Gp34.24 is the target here, and the chain shown may be only one domain of it. The binder is a minibinder of 80 residues, built from helices joined by loops. Structures and outcomes alike were computed with a prediction model, not measured, so real binding may differ.

Target sequence: MEKLHDAQYLTHDLIELTKAQSDALKNYFRHHDGDVYTAVGYICQNHGGLQGPGGAWGSLNEVPQSDLVQILLRGVYNVQPTYIQWLEERLEYFRGMEKEDKYETYGEVEILEEAIDRFQEAREQGTLY
Starting binder sequence: MSILEQLRELARKPDVSEEDAEEFLESNFALDPSLKRVAARKVKKIPKRARLRLLALLAQIKDPSLAEEAEEVVEEYRRR

Predicted structure:
């Protein structure tokens, strides 16, 4: 049985899904008993009208069909915002507030910079799971 | 006790002491000594009123899914 994995760290060539799309895809793949070829076949026949139990797959219709097929065949994808994207968005927010001089920051930029450095160091050393 | 419950307990106090903040850091960041050290240093330098906000950011860094709830705790504390 093949497993579908969301990656917590970024590579630039992985297809990115929203959280809702990731949840929908996991539900979809489980519904097809983790059978990649059955899951791919159903998408090829039904993309644009995917619904599933209670409409659980609806958000997948917004993902290009070719992207869904690629994700299923490769077995990996990224979920937006990734952890590092979240950190970088927060860092940019606080840097913007400091630049405007309208909001006193009290170490948020330095904390976020450290968290980003630590995450990137761990990824480079291969200690992330 | 969850990190969110710890934040809520700290928010009930008039001020977050250095000792309270250090206990929060030891409880939740023992496995990340570099971040813990940076955070501990900043807690000592910032005004007491800003400490909860910094600890709430650290909670979000540990688990971004807590962002809405952690920010709600900070906002309610600030209004007092």
């Amino acid at each position: 049985m093949e497993k579908l994995h969301d990656a917590q760290y970024l590579t630039h060539d992985l297809i990115e899904l929203t959280k809702a799309q990731s949840d929908a895809l996991k539900n979809y793949f489980r519904h097809h008993d983790g059978d990649v070829y059955t899951a791919v076949g159903y998408i090829c026949q039904n993309h644009g009208g995917l619904q599933g139990p209670g409409g659980a797959w609806g958000s997948l219709n917004e993902v290009p069909q070719s992207d869904l097929v690629q994700i299923l065949l490769r077995g990996v994808y990224n979920v937006q915002p990734t952890y590092i994207q979240w950190l970088e968005e927060r860092l940019e927010y606080f840097r913007g507030m400091e630049k405007e001089d309208k909001y006193e920051t009290y170490g948020e930029v330095e904390i976020l910079e450290e968290a980003i450095d630590r995450f990137q160091e761990a990824r480079e050393q291969g200690t992330l799971y | 006790m969850s990190i969110l419950e710890q934040l809520r307990e700290l928010a009930r106090k008039p001020d977050v002491s250095e000792e309270d903040a250090e206990e929060f850091l030891e409880s939740n960041f023992a496995l990340d000594p570099s971040l813990k050290r940076v955070a501990a240093r900043k807690v000592k330098k910032i005004p007491k009123r800003a400490r909860l906000r910094l600890l709430a950011l650290l909670a979000q860094i540990k688990d971004p899914s807590l962002a809405e709830e952690a920010e709600e705790v900070v906002e309610e504390y600030r209004r007092r």

The site on the target was part helix, part loop. Its helices offered greasy and aromatic side chains (Tyr83, Trp86, Leu87, Phe94, Ile111, Leu112) beside acidic ones (Glu108, Glu110, Glu114), while a loop supplied Glu104, Tyr106 and Gly107. Against this surface, the starting binder placed Leu35, Val38 and Lys42 from helix 3, Ile46 and Pro47 from a loop, Ala50, Arg53, Leu57, Gln60 and Ile61 from helix 4, and Pro64 from helix 5. Each step below changed the template, meaning the best design so far, and a change was carried forward only if it was predicted to improve binding.

The first step was V38L, a single substitution in the binder's helix 3. It was predicted to make the binder more potent at binding the target, so Leu38 entered the template. The original Val38 had rested against target Glu114 alone, whereas Leu38 also reached Glu110 and Ile111. A likely reason is size: the longer greasy side chain could cover more of the surface, Ile111 included.

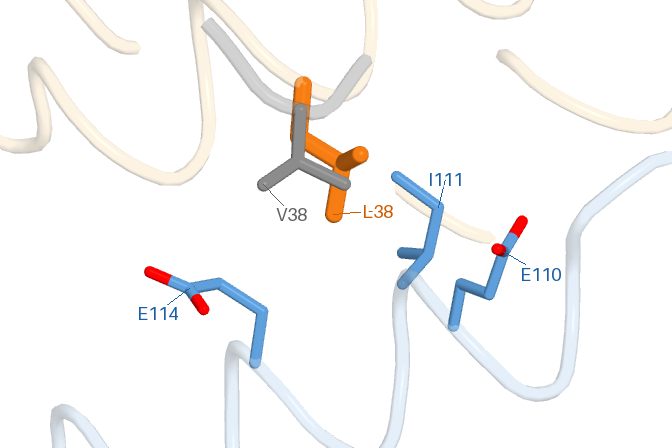
Close-up of V38L, with the old side chain in gray, the new one in orange, and target residues Glu110, Ile111 and Glu114 in blue. The close-ups each come from a single predicted structure, whose polar contacts are dashed; the description keeps to bonds found in a majority of the models.

The next step combined K42A in helix 3 with R53K, L57V and Q60G in helix 4. For this variant, the interface with the target was predicted to bind far worse, and the template stayed as it was. In the template, Lys42 formed a salt bridge with target Glu110, Arg53 did so with Glu108, Leu57 lay on Glu108 and Leu112, and Gln60 covered Trp86. The model settled on no reliable pose for the variant, so its new contacts cannot be read. Three of the four substitutions shortened the side chain, and lost contact may explain the drop, though no single change can be blamed.

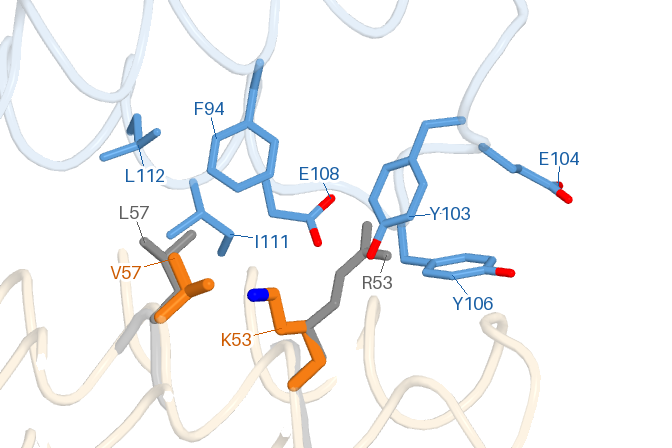
Close-up of R53K and L57V, laid onto the earlier design's pose, with target residues Phe94, Tyr103, Glu104, Tyr106, Glu108, Ile111 and Leu112.

Then came P47L, in the loop before helix 4, together with P64K, in helix 5. The predicted effect was strongly unfavorable for binding, and neither was kept. Pro47 had sat against target Tyr106, and Pro64 against Tyr83 and Trp86. Again the model gave no dependable pose. Placing a charged lysine where a greasy proline had met two aromatic rings may have hurt, but the pair was not separated.

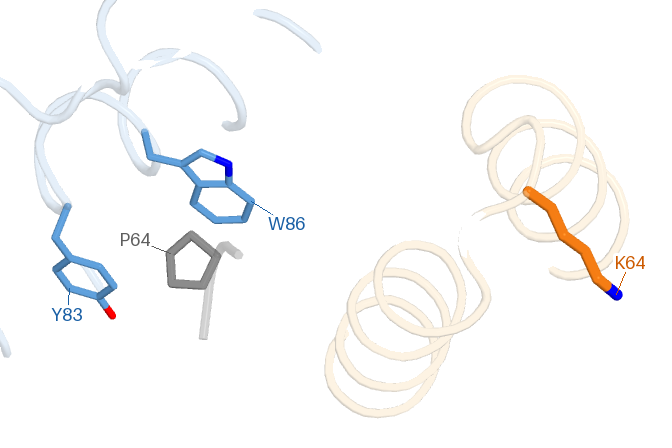
Close-up of P64K, laid onto the earlier design's pose, with target residues Tyr83 and Trp86.

The following step made four substitutions: L38K in helix 3, I46F in the loop, and A50V and L57K in helix 4. The binder was predicted to be far less potent than the template, which remained unchanged. Leu38 had touched target Glu110, Ile111 and Glu114; Ile46 and Ala50 had both met Tyr106; Leu57 had covered Glu108 and Leu112. No trustworthy pose emerged. One plausible cause is that two leucines became charged lysines, giving up greasy contact with Ile111 and Leu112.

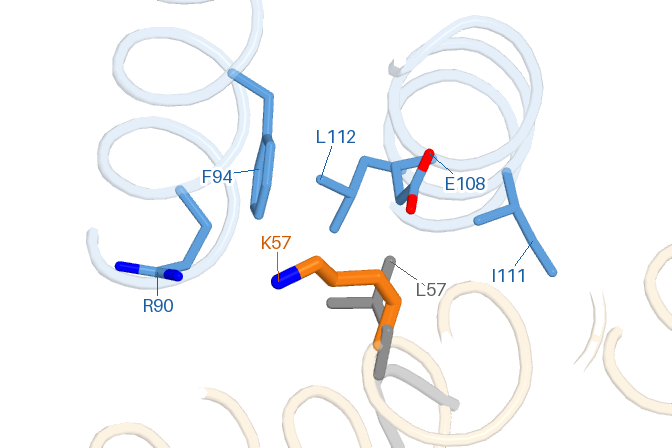
Close-up of L57K, with target residues Arg90, Phe94, Glu108, Ile111 and Leu112.

Q60F in helix 4 and A67H in helix 5 were tried together. The interface was predicted to bind no differently, so the template did not change. Gln60 had touched only target Trp86, while Phe60 also met Leu87 and Arg90, and His67 gained contact with Arg90. Elsewhere, binder Leu54 and Leu57 gained Ile111, but Leu58 lost it and Ile61 let go of Leu87. The gains and losses may simply have balanced.

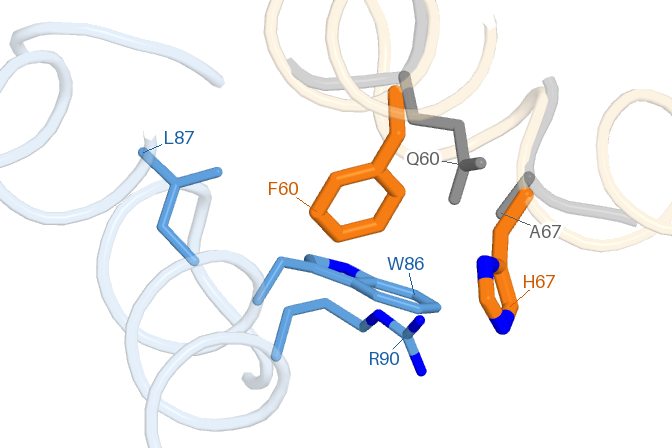
Close-up of Q60F and A67H, with target residues Trp86, Leu87 and Arg90.

Another group of four followed: L35D and K42Q in helix 3, with R53E and L57A in helix 4. The predicted effect was strongly unfavorable for binding, and the template held. Leu35 had rested on target Ile111 and Glu114, and Arg53 had paired with Glu108 while its side chain hydrogen-bonded to the backbone of Glu104. The variant's pose was too uncertain to interpret. Charge offers a reasonable explanation, since two new acids would have faced a surface already rich in glutamate.

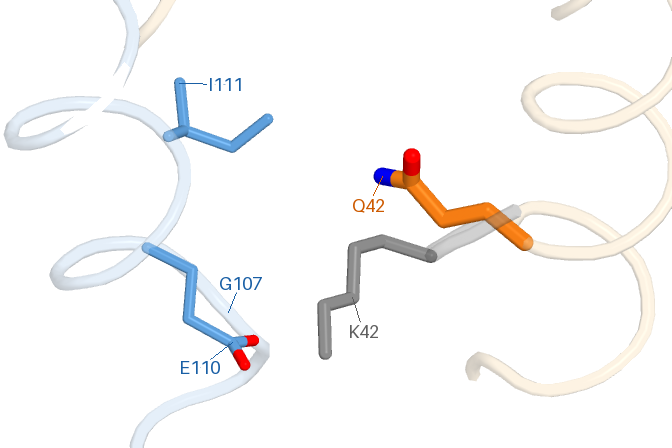
Close-up of K42Q, laid onto the earlier design's pose, with target residues Gly107, Glu110 and Ile111.

P64E, in helix 5, was tested alone. It was predicted to leave the binder less potent than the template, so proline stayed. Glu64 still touched target Tyr83 and Trp86, just as Pro64 had, but binder Ile61 lost its contact with Leu87. Because the direct contacts were the same, the poorer result may reflect their quality: a charged side chain suits two aromatic neighbors less well than a greasy one.

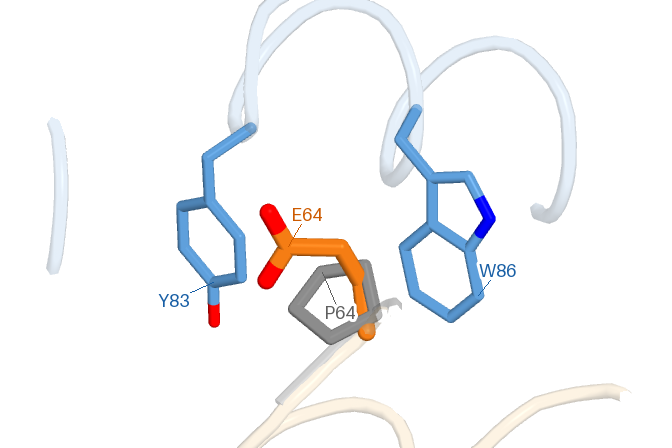
Close-up of P64E, with target residues Tyr83 and Trp86.

The next pair lay in helix 4: R53I and I61S. For this variant, the interface was predicted to bind far worse, and the template was retained. Arg53 had engaged target Tyr103, Glu104, Tyr106 and Glu108, while Ile61 had lain against Leu87, Leu112 and Ala115 and made a backbone hydrogen bond to Tyr83. The model found no convincing pose. The swaps removed a positive charge near acids and put a small polar group among greasy residues, either of which could have been costly.

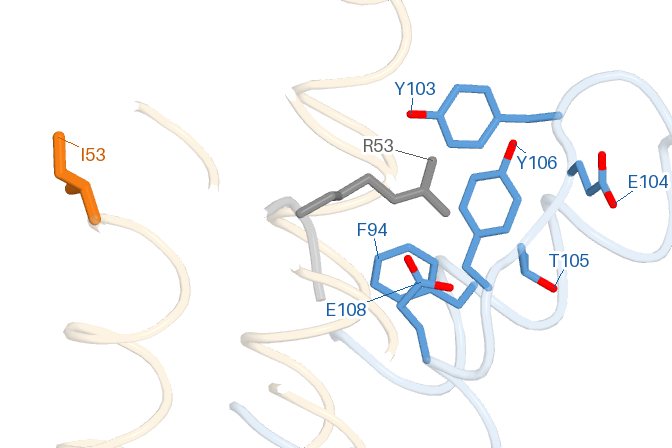
Close-up of R53I, laid onto the earlier design's pose, with target residues Phe94, Tyr103, Glu104, Thr105, Tyr106 and Glu108.

Four substitutions came next: R53L and I61L in helix 4, and A67E and E71R in helix 5. Their combined effect was predicted to be strongly unfavorable, and none was kept. This time the pose was readable. Leu53 kept only target Tyr106, losing Arg53's links to Tyr103, Glu104 and Glu108. Leu61 kept the backbone hydrogen bond to Tyr83 but exchanged Leu87 and Leu112 for Trp86. Glu67 took over the salt bridge to Arg90 that Glu71 had made, and also hydrogen-bonded to Trp86. Losing the positive charge at position 53 is a likely contributor, but not an isolated one.

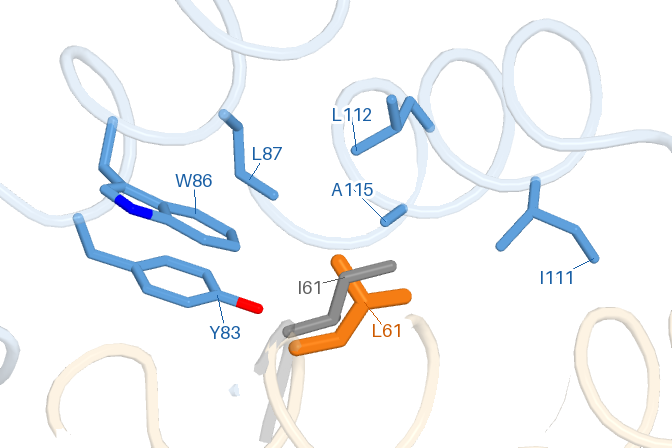
Close-up of I61L, with target residues Tyr83, Trp86, Leu87, Ile111, Leu112 and Ala115.

K42R in helix 3 was then paired with L57F in helix 4. The binder was predicted to be more potent than the template, and both substitutions were carried forward. Phe57 kept Leu57's contacts with target Glu108 and Leu112 and added Phe94 and Ile111. Arg42 exchanged the salt bridge to Glu110 for a hydrogen bond to the backbone of Tyr106. Some contacts vanished, including Arg53's bond to the Glu104 backbone. The broad aromatic ring probably suited this greasy pocket, though the step alone could not divide the credit.

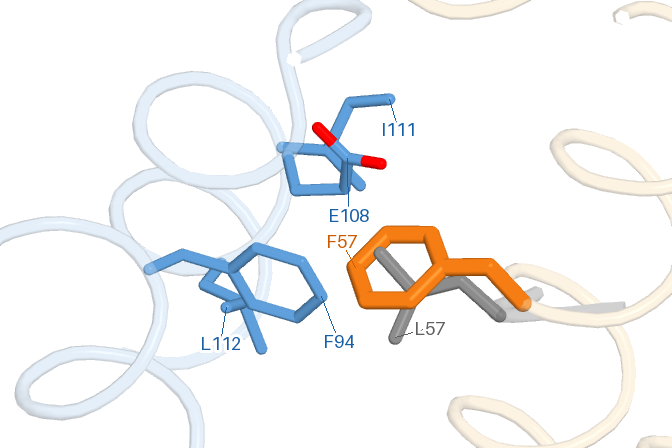
Close-up of L57F, with target residues Phe94, Glu108, Ile111 and Leu112.

R42K reversed one half of that pair while Phe57 stayed. The interface was predicted to bind no differently, and the template kept Arg42. Lys42 gave up the hydrogen bond to the backbone of target Tyr106 and recovered the salt bridge with Glu110. Either positive side chain seemed to serve here, which suggests that most of the previous gain came from Phe57.

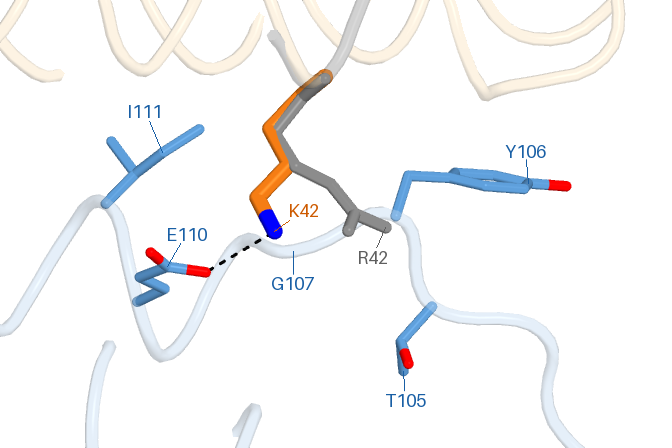
Close-up of R42K, with target residues Thr105, Tyr106, Gly107, Glu110 and Ile111.

The next group comprised S34K in helix 3, I46V in the loop, and A50Y and F57H in helix 4. The effect was predicted to be unfavorable for binding, so the template stood. His57 kept all of Phe57's contacts and added a hydrogen bond to the backbone of target Glu108. Val46 and Tyr50 still met Tyr106, but Lys34 lost Ser34's hydrogen bond to Glu114, and Arg53 moved from Tyr106 to Tyr103. Histidine is more polar than phenylalanine, which may matter in a greasy pocket, but the contacts alone do not settle the cause.

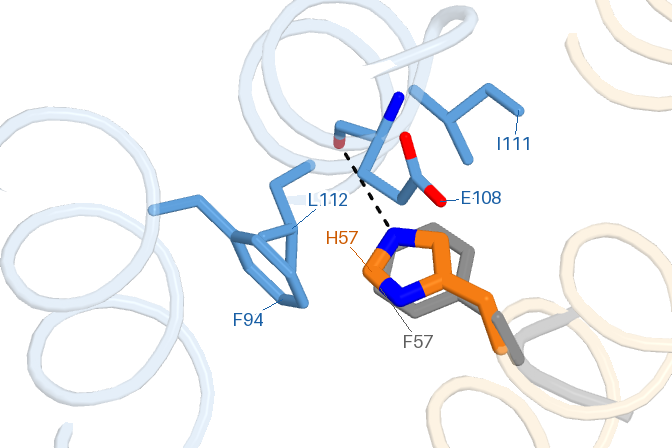
Close-up of F57H, with target residues Phe94, Glu108, Ile111 and Leu112.

S34A, in helix 3, was a single substitution. It was predicted to leave the binder equally potent, and the template kept serine. Ala34 could not make Ser34's hydrogen bond to target Glu114 and retained only slight contact there. That bond therefore appears to have contributed little.

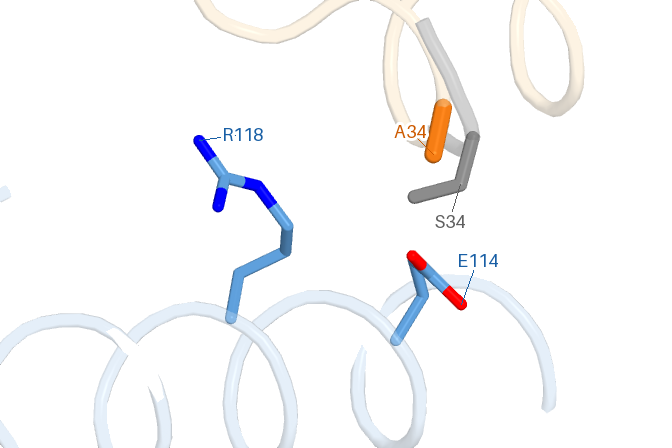
Close-up of S34A, with target residues Glu114 and Arg118.

Four more substitutions were combined: L31G and D32N in the loop before helix 3, L38V within that helix, and I46A in the next loop. The interface was predicted to bind better, and all four joined the template, returning position 38 to its original valine. Val38 touched target Glu110, Ile111 and Glu114, whereas Leu38 had lately met only the two glutamates. Ala46 still lay against Tyr106, Asn32 made only light contact, and Gly31 made none that lasted. Arg53 regained its bond to the Glu104 backbone, and Leu54 reached Tyr106. The contacts do not show which substitution mattered most.

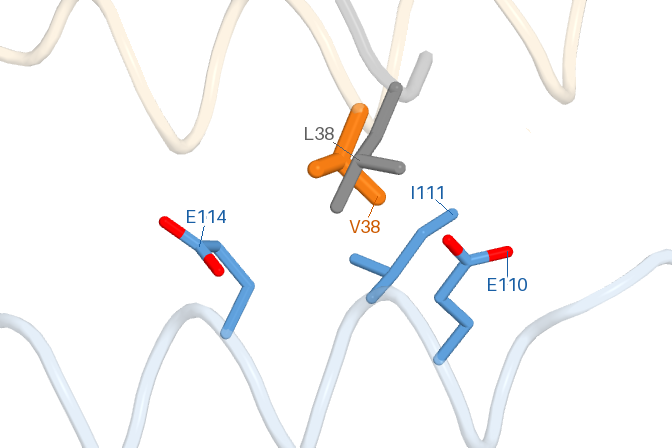
Close-up of L38V, with target residues Glu110, Ile111 and Glu114.

F57H returned, now beside I61G, also in helix 4. The predicted effect was strongly unfavorable, and the template was unchanged. Phe57 had filled the space among target Phe94, Glu108, Ile111 and Leu112, while Ile61 had covered Leu87 and Leu112. No firm pose was found. Glycine has no side chain with which to replace isoleucine's greasy contact, a probable but unisolated cause.

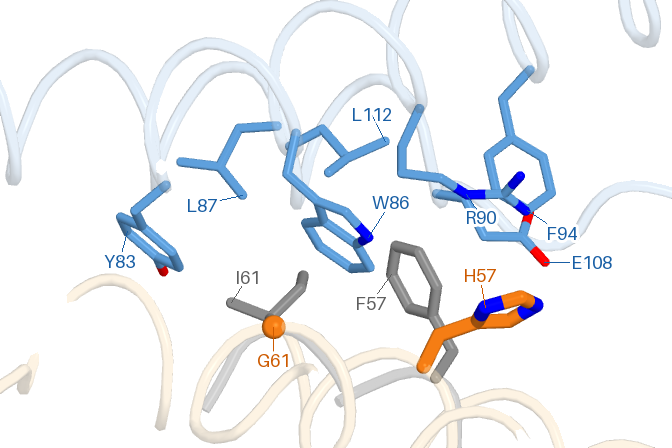
Close-up of F57H and I61G, laid onto the earlier design's pose, with target residues Tyr83, Trp86, Leu87, Arg90, Phe94, Glu108 and Leu112.

S34H and R42Y in helix 3 were joined by A50L and L54N in helix 4. The binder was predicted to be less potent than the template, which was kept. Tyr42 touched target Tyr106, Gly107, Glu108 and Ile111 and hydrogen-bonded to Glu108, but lost Arg42's salt bridge to Glu110; binder Lys45 formed one instead. Asn54 only grazed Tyr106 and Glu108, which Leu54 had covered more fully. The shorter, polar asparagine may have weakened that patch, though four changes were mixed.

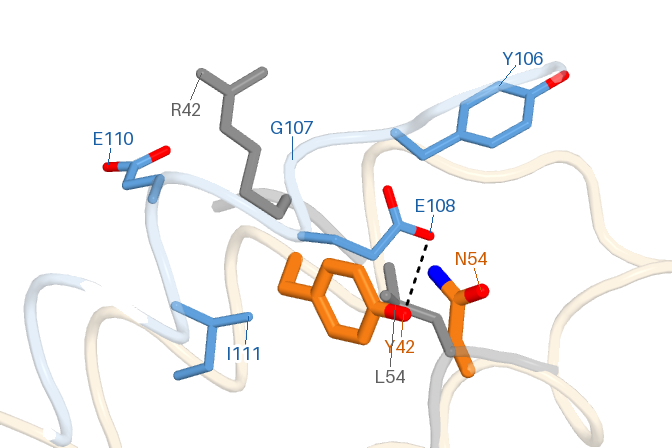
Close-up of R42Y and L54N, with target residues Tyr106, Gly107, Glu108, Glu110 and Ile111.

The last step joined N32D in the loop, R42E in helix 3, and R53K and Q60T in helix 4. The interface was predicted to bind far worse, and the template stood. Glu42 brought a negative charge close to target Glu110, where Arg42 had formed a salt bridge. Lys53 held no lasting contact, unlike Arg53, and binder Arg41 lost its own salt bridge to Glu110. Thr60 still touched Trp86. Repulsion between like charges probably contributed.

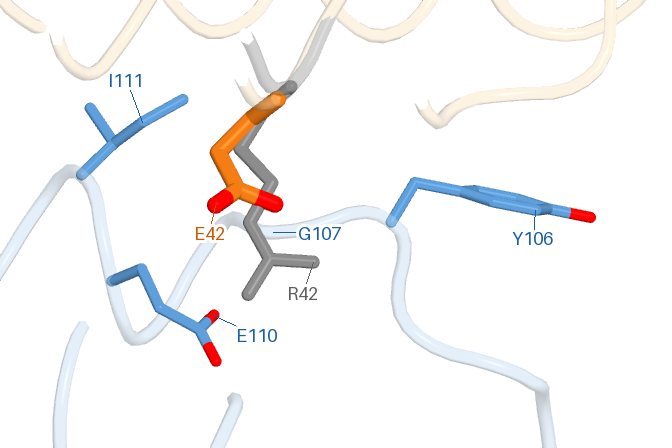
Close-up of R42E, with target residues Tyr106, Gly107, Glu110 and Ile111.

The overall best was therefore the template reached when L31G, D32N, L38V and I46A were added. It differs from the starting binder by L31G, D32N, K42R, I46A and L57F, and it was predicted to bind far better.

Final binder sequence: MSILEQLRELARKPDVSEEDAEEFLESNFAGNPSLKRVAARRVKKAPKRARLRLLAFLAQIKDPSLAEEAEEVVEEYRRR

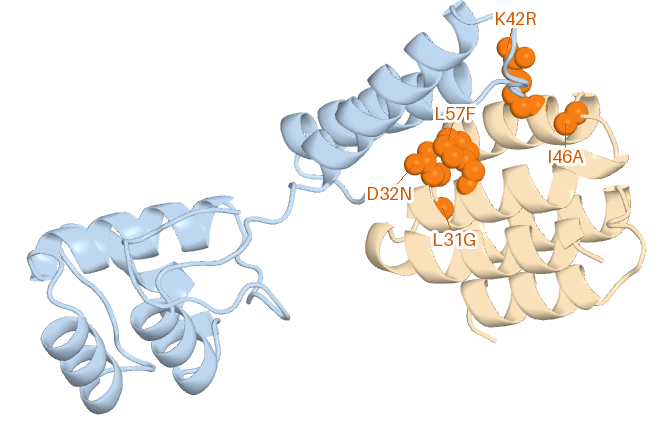
The whole final complex, with the target in pale blue, the binder in pale orange, and the side chains that differ from the start as orange spheres.

What does this target want from a binder? The predictions favor a large, greasy aromatic at position 57, set among target Phe94, Ile111 and Leu112; phenylalanine did best, while histidine, lysine, valine and alanine appeared only in groups that fared worse. At position 61, isoleucine is the safest choice, since serine, glycine and even leucine came with large losses, always alongside other changes. Position 64 favors proline against Tyr83 and Trp86: glutamate did worse there by itself.

Facing the target's glutamates, the binder needs positive charge. Position 42 accepted arginine or lysine equally well. Position 53 favors arginine, as every group that replaced it, even with lysine, fell sharply. Position 38 suits a medium-sized greasy residue, with the choice between leucine and valine depending on the rest of the design. Around Tyr106, alanine sufficed at position 46, and leucine at position 54 looks worth keeping. Positions 34 and 60 were more forgiving, since S34A alone and Q60F with A67H changed little.

The things to avoid are acids facing the glutamate-rich surface and polar or shrunken side chains in the greasy center. Where substitutions were tested only in groups, these remain cautious preferences rather than settled rules.